Notes on a minibinder for CheW, round by round

The target is the chemotaxis protein CheW from Alicyclobacillus, and the stretch used here may be only one domain of it.

Target sequence: MSDFQAVVFRLGEYQFAADARQVVSIERCAAVQPVPGTLPSIKGVVSRGDEVLPVFDLAEQFGYVSGRDGDQLERSETKLVVVNTDGCKVALAVDDVIDIVQLDDERMVPPPDLVGGVEARYLLGVVGGPEKPVVLMNLERVLSDVQVAQLKQVQERVRG

Starting binder, 85 residues: RTVTVTVEFEGYVFEITIEIDGDNVTVTVELLRPGDEDDDVLGVRVIVDDPDDDDVEYIIFILIFIEDDDGDIELEVKVRVLKRQ

Folding the sequences together gives this model.
Amino acid sequence: MSDFQAVVFRLGEYQFAADARQVVSIERCAAVQPVPGTLPSIKGVVSRGDEVLPVFDLAEQFGYVSGRDGDQLERSETKLVVVNTDGCKVALAVDDVIDIVQLDDERMVPPPDLVGGVEARYLLGVVGGPEKPVVLMNLERVLSDVQVAQLKQVQERVRG
Amino acid sequence: RTVTVTVEFEGYVFEITIEIDGDNVTVTVELLRPGDEDDDVLGVRVIVDDPDDDDVEYIIFILIFIEDDDGDIELEVKVRVLKRQ
């Protein structure tokens, strides 16, 4: 039996989860500093102690919203889920954080082709029955090699 | 092993005490100072090495839901522990 924990968050009217092993912290979205010349879903950076973290708007990435900037993120009830994937720390903007749950990896089934506009290639699977499914997001696929390189470049521009 | 962490968030000050006794992990959250009187959520990750095995870590996720109703503060604390080698 292989138990793991997942942070449940909301994008639009749908809930997704991320493996808690990749989650560093969760906080309210505040003090986003815009950085020009980035991908549309990269809204700027936030400072956390000595670190500068790019802010990646998941709701915009998957089409739940369009064109919102850092000020709009700060005025909403948006939360930042800070994750560490493949050595890159990123602040993921989500519409809310709902829960942290314990799941059984051995009970995970393949995801459907599409969940709330998110394609299966961005999903690791579904855990739980049809009454309480937990849809687990594949953060490494969401933050592709191209997007990770862009986020690292944003960090380098602001560091200093 | 006992680890104490103080966290300041939106004016709130929390003291988080983590006690590890064998495989048992106990987390206590104490509110030291009230904050900005808004409902909110704070997630904190604390990593503590196993005192008996340098190759083993405890990763403790603490999710604090703050319900602030006109100065009546209620906390819902959810704790999840992962032992990593």

Every structure here, and every stated effect on binding, comes from a prediction model and not from a laboratory test.

Round 1 is E10D/D40E/F61M. Engineered into the starting design, which is the first running best, the triple swap is predicted to preserve binding, so the start is kept. Residue 10 is in a loop, 40 on strand 4 and 61 on strand 5. Glu10 rests against target Arg28, and Asp10 forms a salt bridge with it. Asp40 has its own salt bridge to Arg28; Glu40 pairs with target Lys79 instead, though near the like-charged Glu77 and Asp96. Phe61 covers target Ala20 and Ile100, while Met61 covers Ile26 and Ile100. Each swap keeps the character of the side chain, acidic or hydrophobic, which probably explains the small effect.

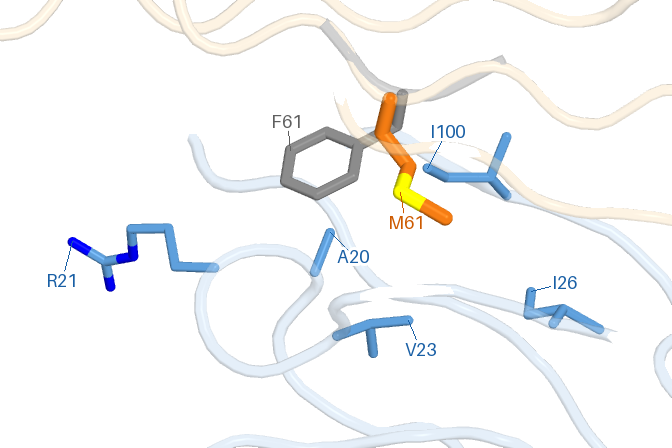
Close-up of F61M, with the old side chain in gray, the new one in orange and target residues Ala20, Arg21, Val23, Ile26 and Ile100 in blue. In every panel, a dashed line is a polar contact in that particular model; the text follows the consensus of the predictions, so the two can differ.

Round 2 is L42S/F65L. In simulations of the complex with the target, this variant is predicted to bind far less favorably than the running best, which stays as it was. Leu42, on strand 4, only grazes target Ile26, while Phe65, on strand 5, lies against target Ile98. The model settles on no reliable placement for the variant, so there are no new contacts to read. Both swaps shrink a hydrophobic side chain, and Ser is polar as well, so lost greasy contact is a likely reason. The two can't be separated.

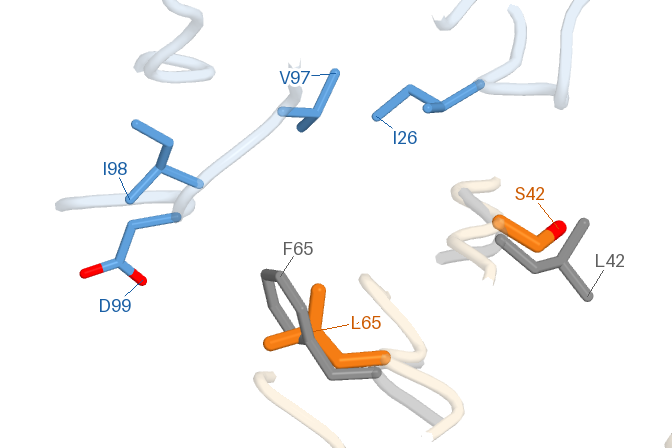
Close-up of L42S and F65L, with target residues Ile26, Val97, Ile98 and Asp99.

Round 3 is K78E/V81I/L82I, all on strand 6. The change is predicted to hurt binding badly, and the running best is retained. Lys78 makes a salt bridge with target Asp99, Val81 touches target Gln5 only lightly, and Leu82 sits on target Arg21. The variant has no trustworthy pose. Glu78 would set a negative charge opposite the negative Asp99, which is the likeliest problem, though the other two swaps may contribute.

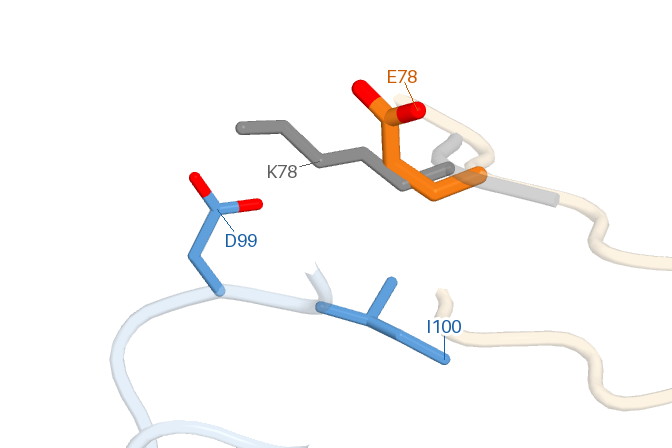
Close-up of K78E, with target residues Asp99 and Ile100.

Round 4 is L42W/L82Y. Engineered into the running best, the double swap is predicted to preserve binding, and the running best does not change. Trp42 makes only light contact with target Ile26 and Glu27, little more than Leu42 does. Tyr82 covers target Gln5 as well as Arg21, and the binder's Arg80 gains a hydrogen bond to Gln5. Against that, Asp40, Leu63 and Lys78 lose their packing against target Arg28, Val97 and Asp99 respectively. The gains and losses seem to offset each other.

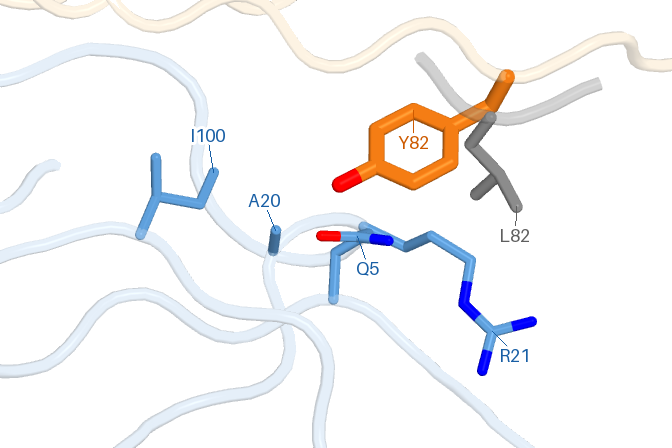
Close-up of L82Y, with target residues Gln5, Ala20, Arg21 and Ile100.

Round 5 is F9M/D40M. In simulations of the complex with the target, this variant is predicted to bind far less favorably than the running best, which is kept. Phe9, on strand 1, lies against target Glu27, and Asp40 holds its salt bridge with target Arg28. No dependable pose comes back for the variant. Met40 offers neither charge nor a polar group to Arg28, a plausible cause, but F9M is changed at the same time and could share the blame.

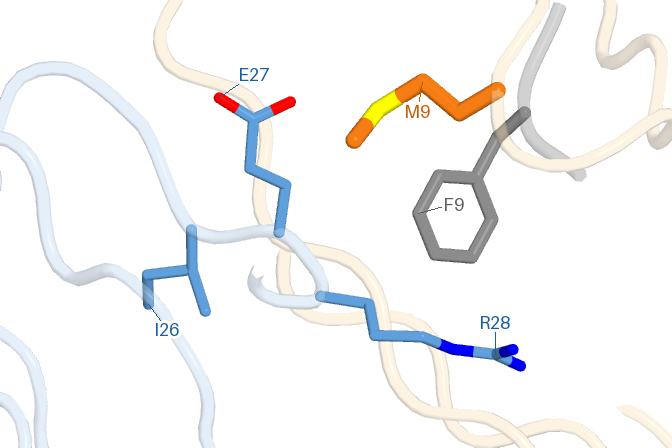
Close-up of F9M, with the variant laid onto the earlier design's pose, and target residues Ile26, Glu27 and Arg28.

Round 6 is D40N/L63Q/R80E. The change is predicted to hurt binding severely, and the running best carries on unchanged. Asp40 pairs with target Arg28. Leu63, on strand 5, lies against target Val97, Asp99 and Ile100. Arg80, on strand 6, covers target Gln5 and Ile100 and hydrogen-bonds to the backbone of Ile100. The model can't place the variant with confidence. Polar Gln63 is probably a poor match for Val97 and Ile100, but three swaps at once leave the cause open.

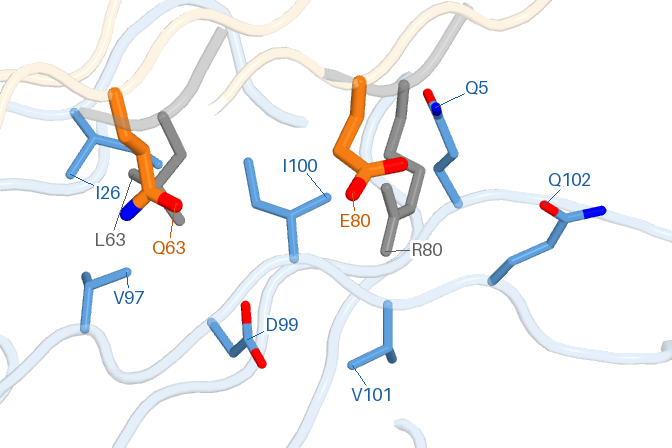
Close-up of L63Q and R80E, with target residues Gln5, Ile26, Val97, Asp99, Ile100, Val101 and Gln102.

Round 7 is L63M/F65Y/V81I. Engineered into the running best, this triple swap is predicted to loosen binding greatly, so it is dropped. Leu63 and Phe65 are the strand 5 residues that cover target Val97, Asp99 and Ile100, and target Ile98; Val81 still has only a light touch on Gln5. Again there is no reliable pose. All three replacements are fairly conservative, and the contacts don't explain so large a predicted loss.

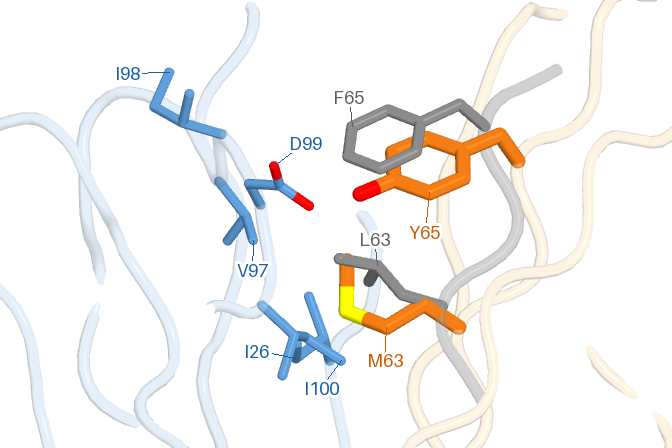
Close-up of L63M and F65Y, with target residues Ile26, Val97, Ile98, Asp99 and Ile100.

Round 8 is V44L, a single swap on strand 4. In simulations of the complex with the target, this variant is predicted to bind about as favorably as the running best, which is not replaced. Val44 skims target Val24, and Leu44 does the same. One hydrophobic side chain stands in for another at a spot with little contact, so a small effect is unsurprising.

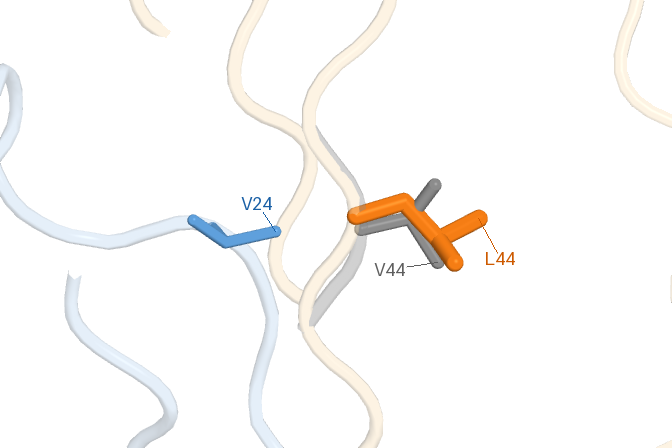
Close-up of V44L, with target residue Val24.

Round 9 is V41L/F65W. The change is predicted to hurt binding strongly, and the running best stands. Val41, on strand 4, rests on target Lys79, and Phe65 on target Ile98. The variant has no confident placement. Both replacements are larger than the originals, so crowding is a possible reason, but nothing here shows which swap matters more.

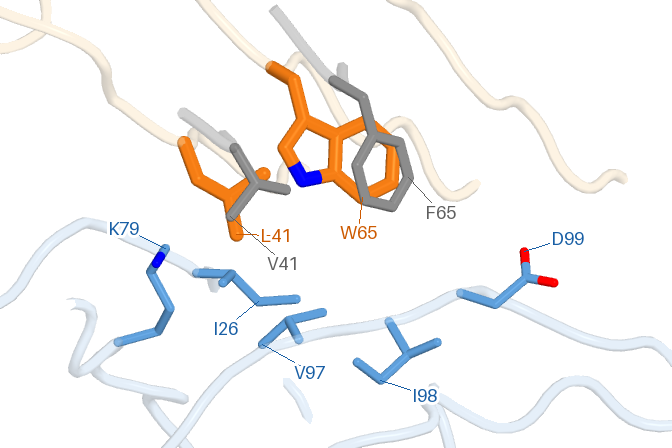
Close-up of V41L and F65W, with target residues Ile26, Lys79, Val97, Ile98 and Asp99.

Round 10 is E10N, alone. Engineered into the running best, it is predicted to tighten binding by a large margin, and it becomes the new running best. Oddly, Asn10 has less contact with target Arg28 than Glu10 had. The gains appear on strand 6: Arg80 hydrogen-bonds to target Gln5, and Leu82 now reaches Gln5 and Ala20 as well as Arg21. Lys78 loses its packing against target Asp99. The credit belongs to this swap, but its own contacts don't explain the size of the effect.

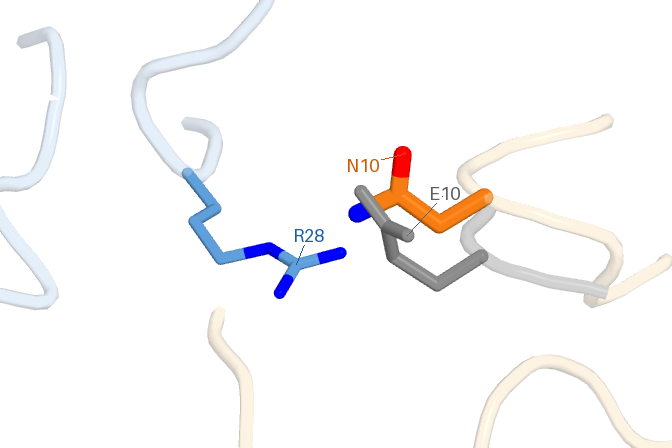
Close-up of E10N, with target residue Arg28.

Round 11 is D36N/L82R, built on the E10N design. In simulations of the complex with the target, this variant is predicted to bind less favorably than the running best, which remains in place. Asp36, in a loop, has a salt bridge with target Arg28; Asn36 merely brushes it. Arg82 keeps Arg21 but gives up Gln5 and Ala20, and Arg80 loses its hydrogen bond to Gln5. Charge is a likely reason, since one swap removes a negative partner from Arg28 and the other puts a positive side chain beside Arg21.

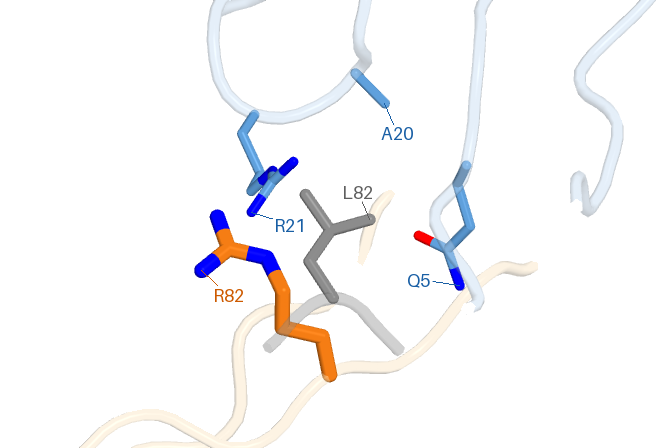
Close-up of L82R, with target residues Gln5, Ala20 and Arg21.

Round 12 is L82Q, alone. The change is predicted to hurt binding badly, and the E10N design is still the running best. Leu82 covers target Gln5, Ala20 and Arg21, whereas Gln82 has only faint contact with Asp3, Gln5 and Arg21. The backbone of Val81 gains a hydrogen bond to Gln5, but Arg80 loses its own. Gln82 seems to give up hydrophobic contact without finding a polar partner in return.

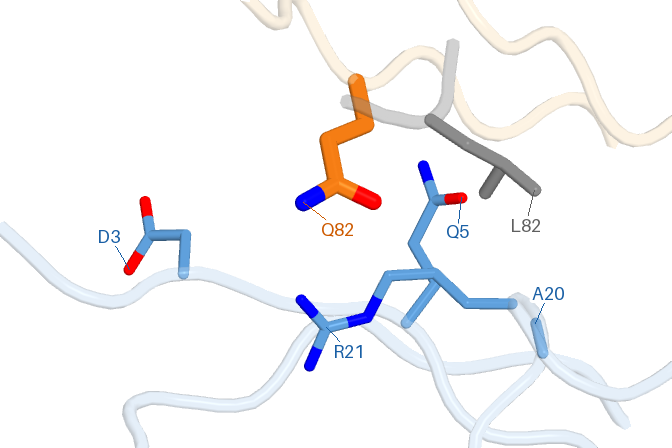
Close-up of L82Q, with target residues Asp3, Gln5, Ala20 and Arg21.

Round 13 is V44R/R80S/L82Q. Engineered into the running best, the triple swap is predicted to tighten binding, and it becomes the new running best. Val44 has no steady contact, while Arg44 forms a salt bridge with target Glu27. Ser80 keeps a hydrogen bond to Gln5 and its packing on Gln5 and Ile100, but loses the bond to the backbone of Ile100. Gln82 now lies against Phe4, Gln5 and Arg21, and its side chain hydrogen-bonds to Asp19 and to the backbone of Gln5. Those polar partners, missing when L82Q was made alone, may be why Gln is tolerated here. The gain belongs to the combination.

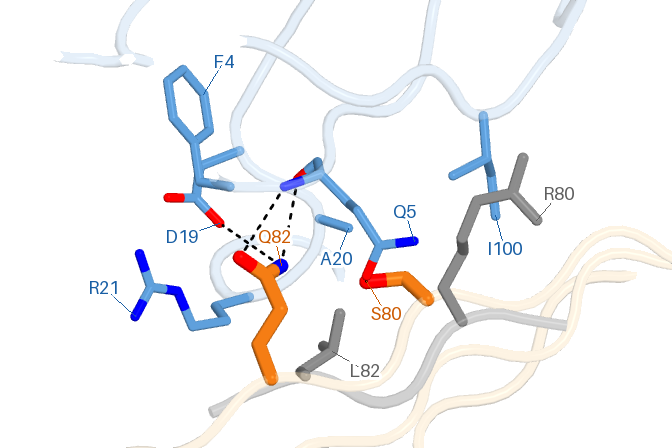
Close-up of R80S and L82Q, with target residues Phe4, Gln5, Asp19, Ala20, Arg21 and Ile100.

Round 14 is F9L/D40N. In simulations of the complex with the target, this variant is predicted to bind more favorably than the running best and replaces it. Leu9 still covers target Glu27. Asn40 gives up the salt bridge with target Arg28 but stays against it. Nearby contacts change too: Asn10 now rests on Glu27 and Arg28 and hydrogen-bonds to the backbone of Arg28. These new contacts may outweigh the lost charge pair, though the two swaps can't be judged apart.

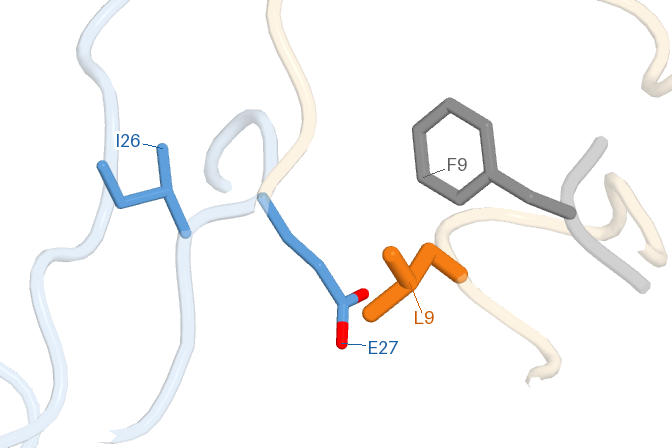
Close-up of F9L, with target residues Ile26 and Glu27.

Round 15 is N40Y/F61R. The change is predicted to hurt binding severely, and the running best is not replaced. Asn40 sits against target Arg28, and Phe61 against target Val7, Val23 and Ile26. The variant yields no dependable pose. A charged Arg61 is probably ill suited to those three hydrophobic residues, though bulky Tyr40 may also do harm.

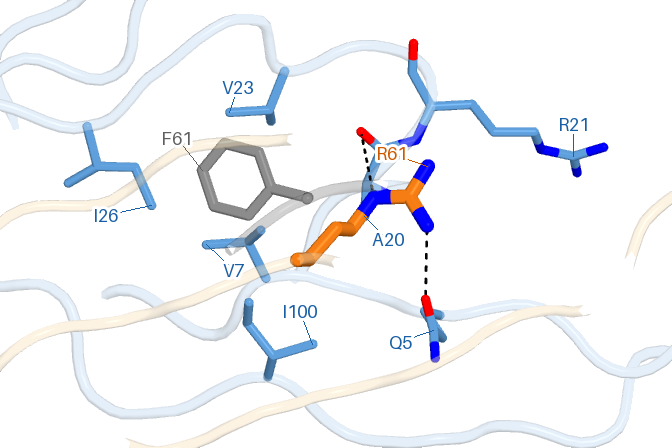
Close-up of F61R, with target residues Gln5, Val7, Ala20, Arg21, Val23, Ile26 and Ile100.

The overall best is the design from round 14, predicted to bind far better than the start. It carries F9L, E10N, D40N, V44R, R80S and L82Q.

Final binder: RTVTVTVELNGYVFEITIEIDGDNVTVTVELLRPGDEDDNVLGRRVIVDDPDDDDVEYIIFILIFIEDDDGDIELEVKVSVQKRQ

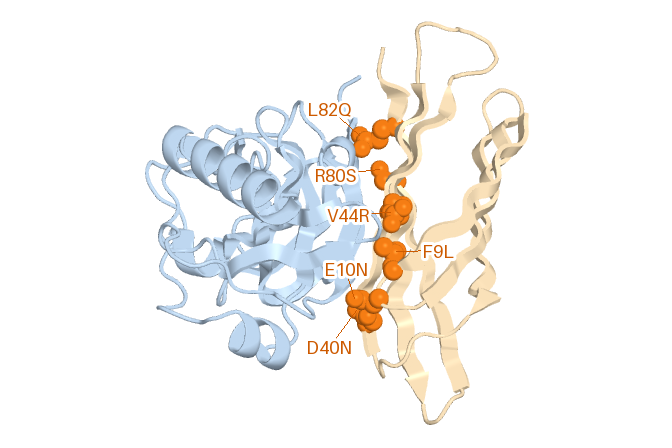
The whole final complex, with the target in pale blue, the binder in pale orange and the side chains that differ from the start as orange spheres.

What the predictions favor for this target is a hydrophobic center with polar contacts around it. On strand 5, Leu63 and Phe65 cover target Val97 to Ile100, and every set of swaps that touched either one lost badly, so both are best left alone, although no swap there was tested singly. Position 61 wants a hydrophobic side chain: Met came through in a neutral set, while Arg was in a losing one. Lys78 suits target Asp99, and an acidic residue there is best avoided.

Around target Glu27 and Arg28, Asn10 is the best supported choice, since that swap was tested alone. Position 40 accepts Glu or Asn in some sets, while Met and Tyr appear only in losing ones. Acidic loop residues such as Glu37, which pairs with Arg28 in the final model, also fit. Position 82 depends on its surroundings: Gln fares badly alone but works alongside V44R and R80S, where it finds polar partners, and Arg beside target Arg21 looks unwise. Arg44's salt bridge with Glu27 is absent from the final model's contacts, so its value remains uncertain.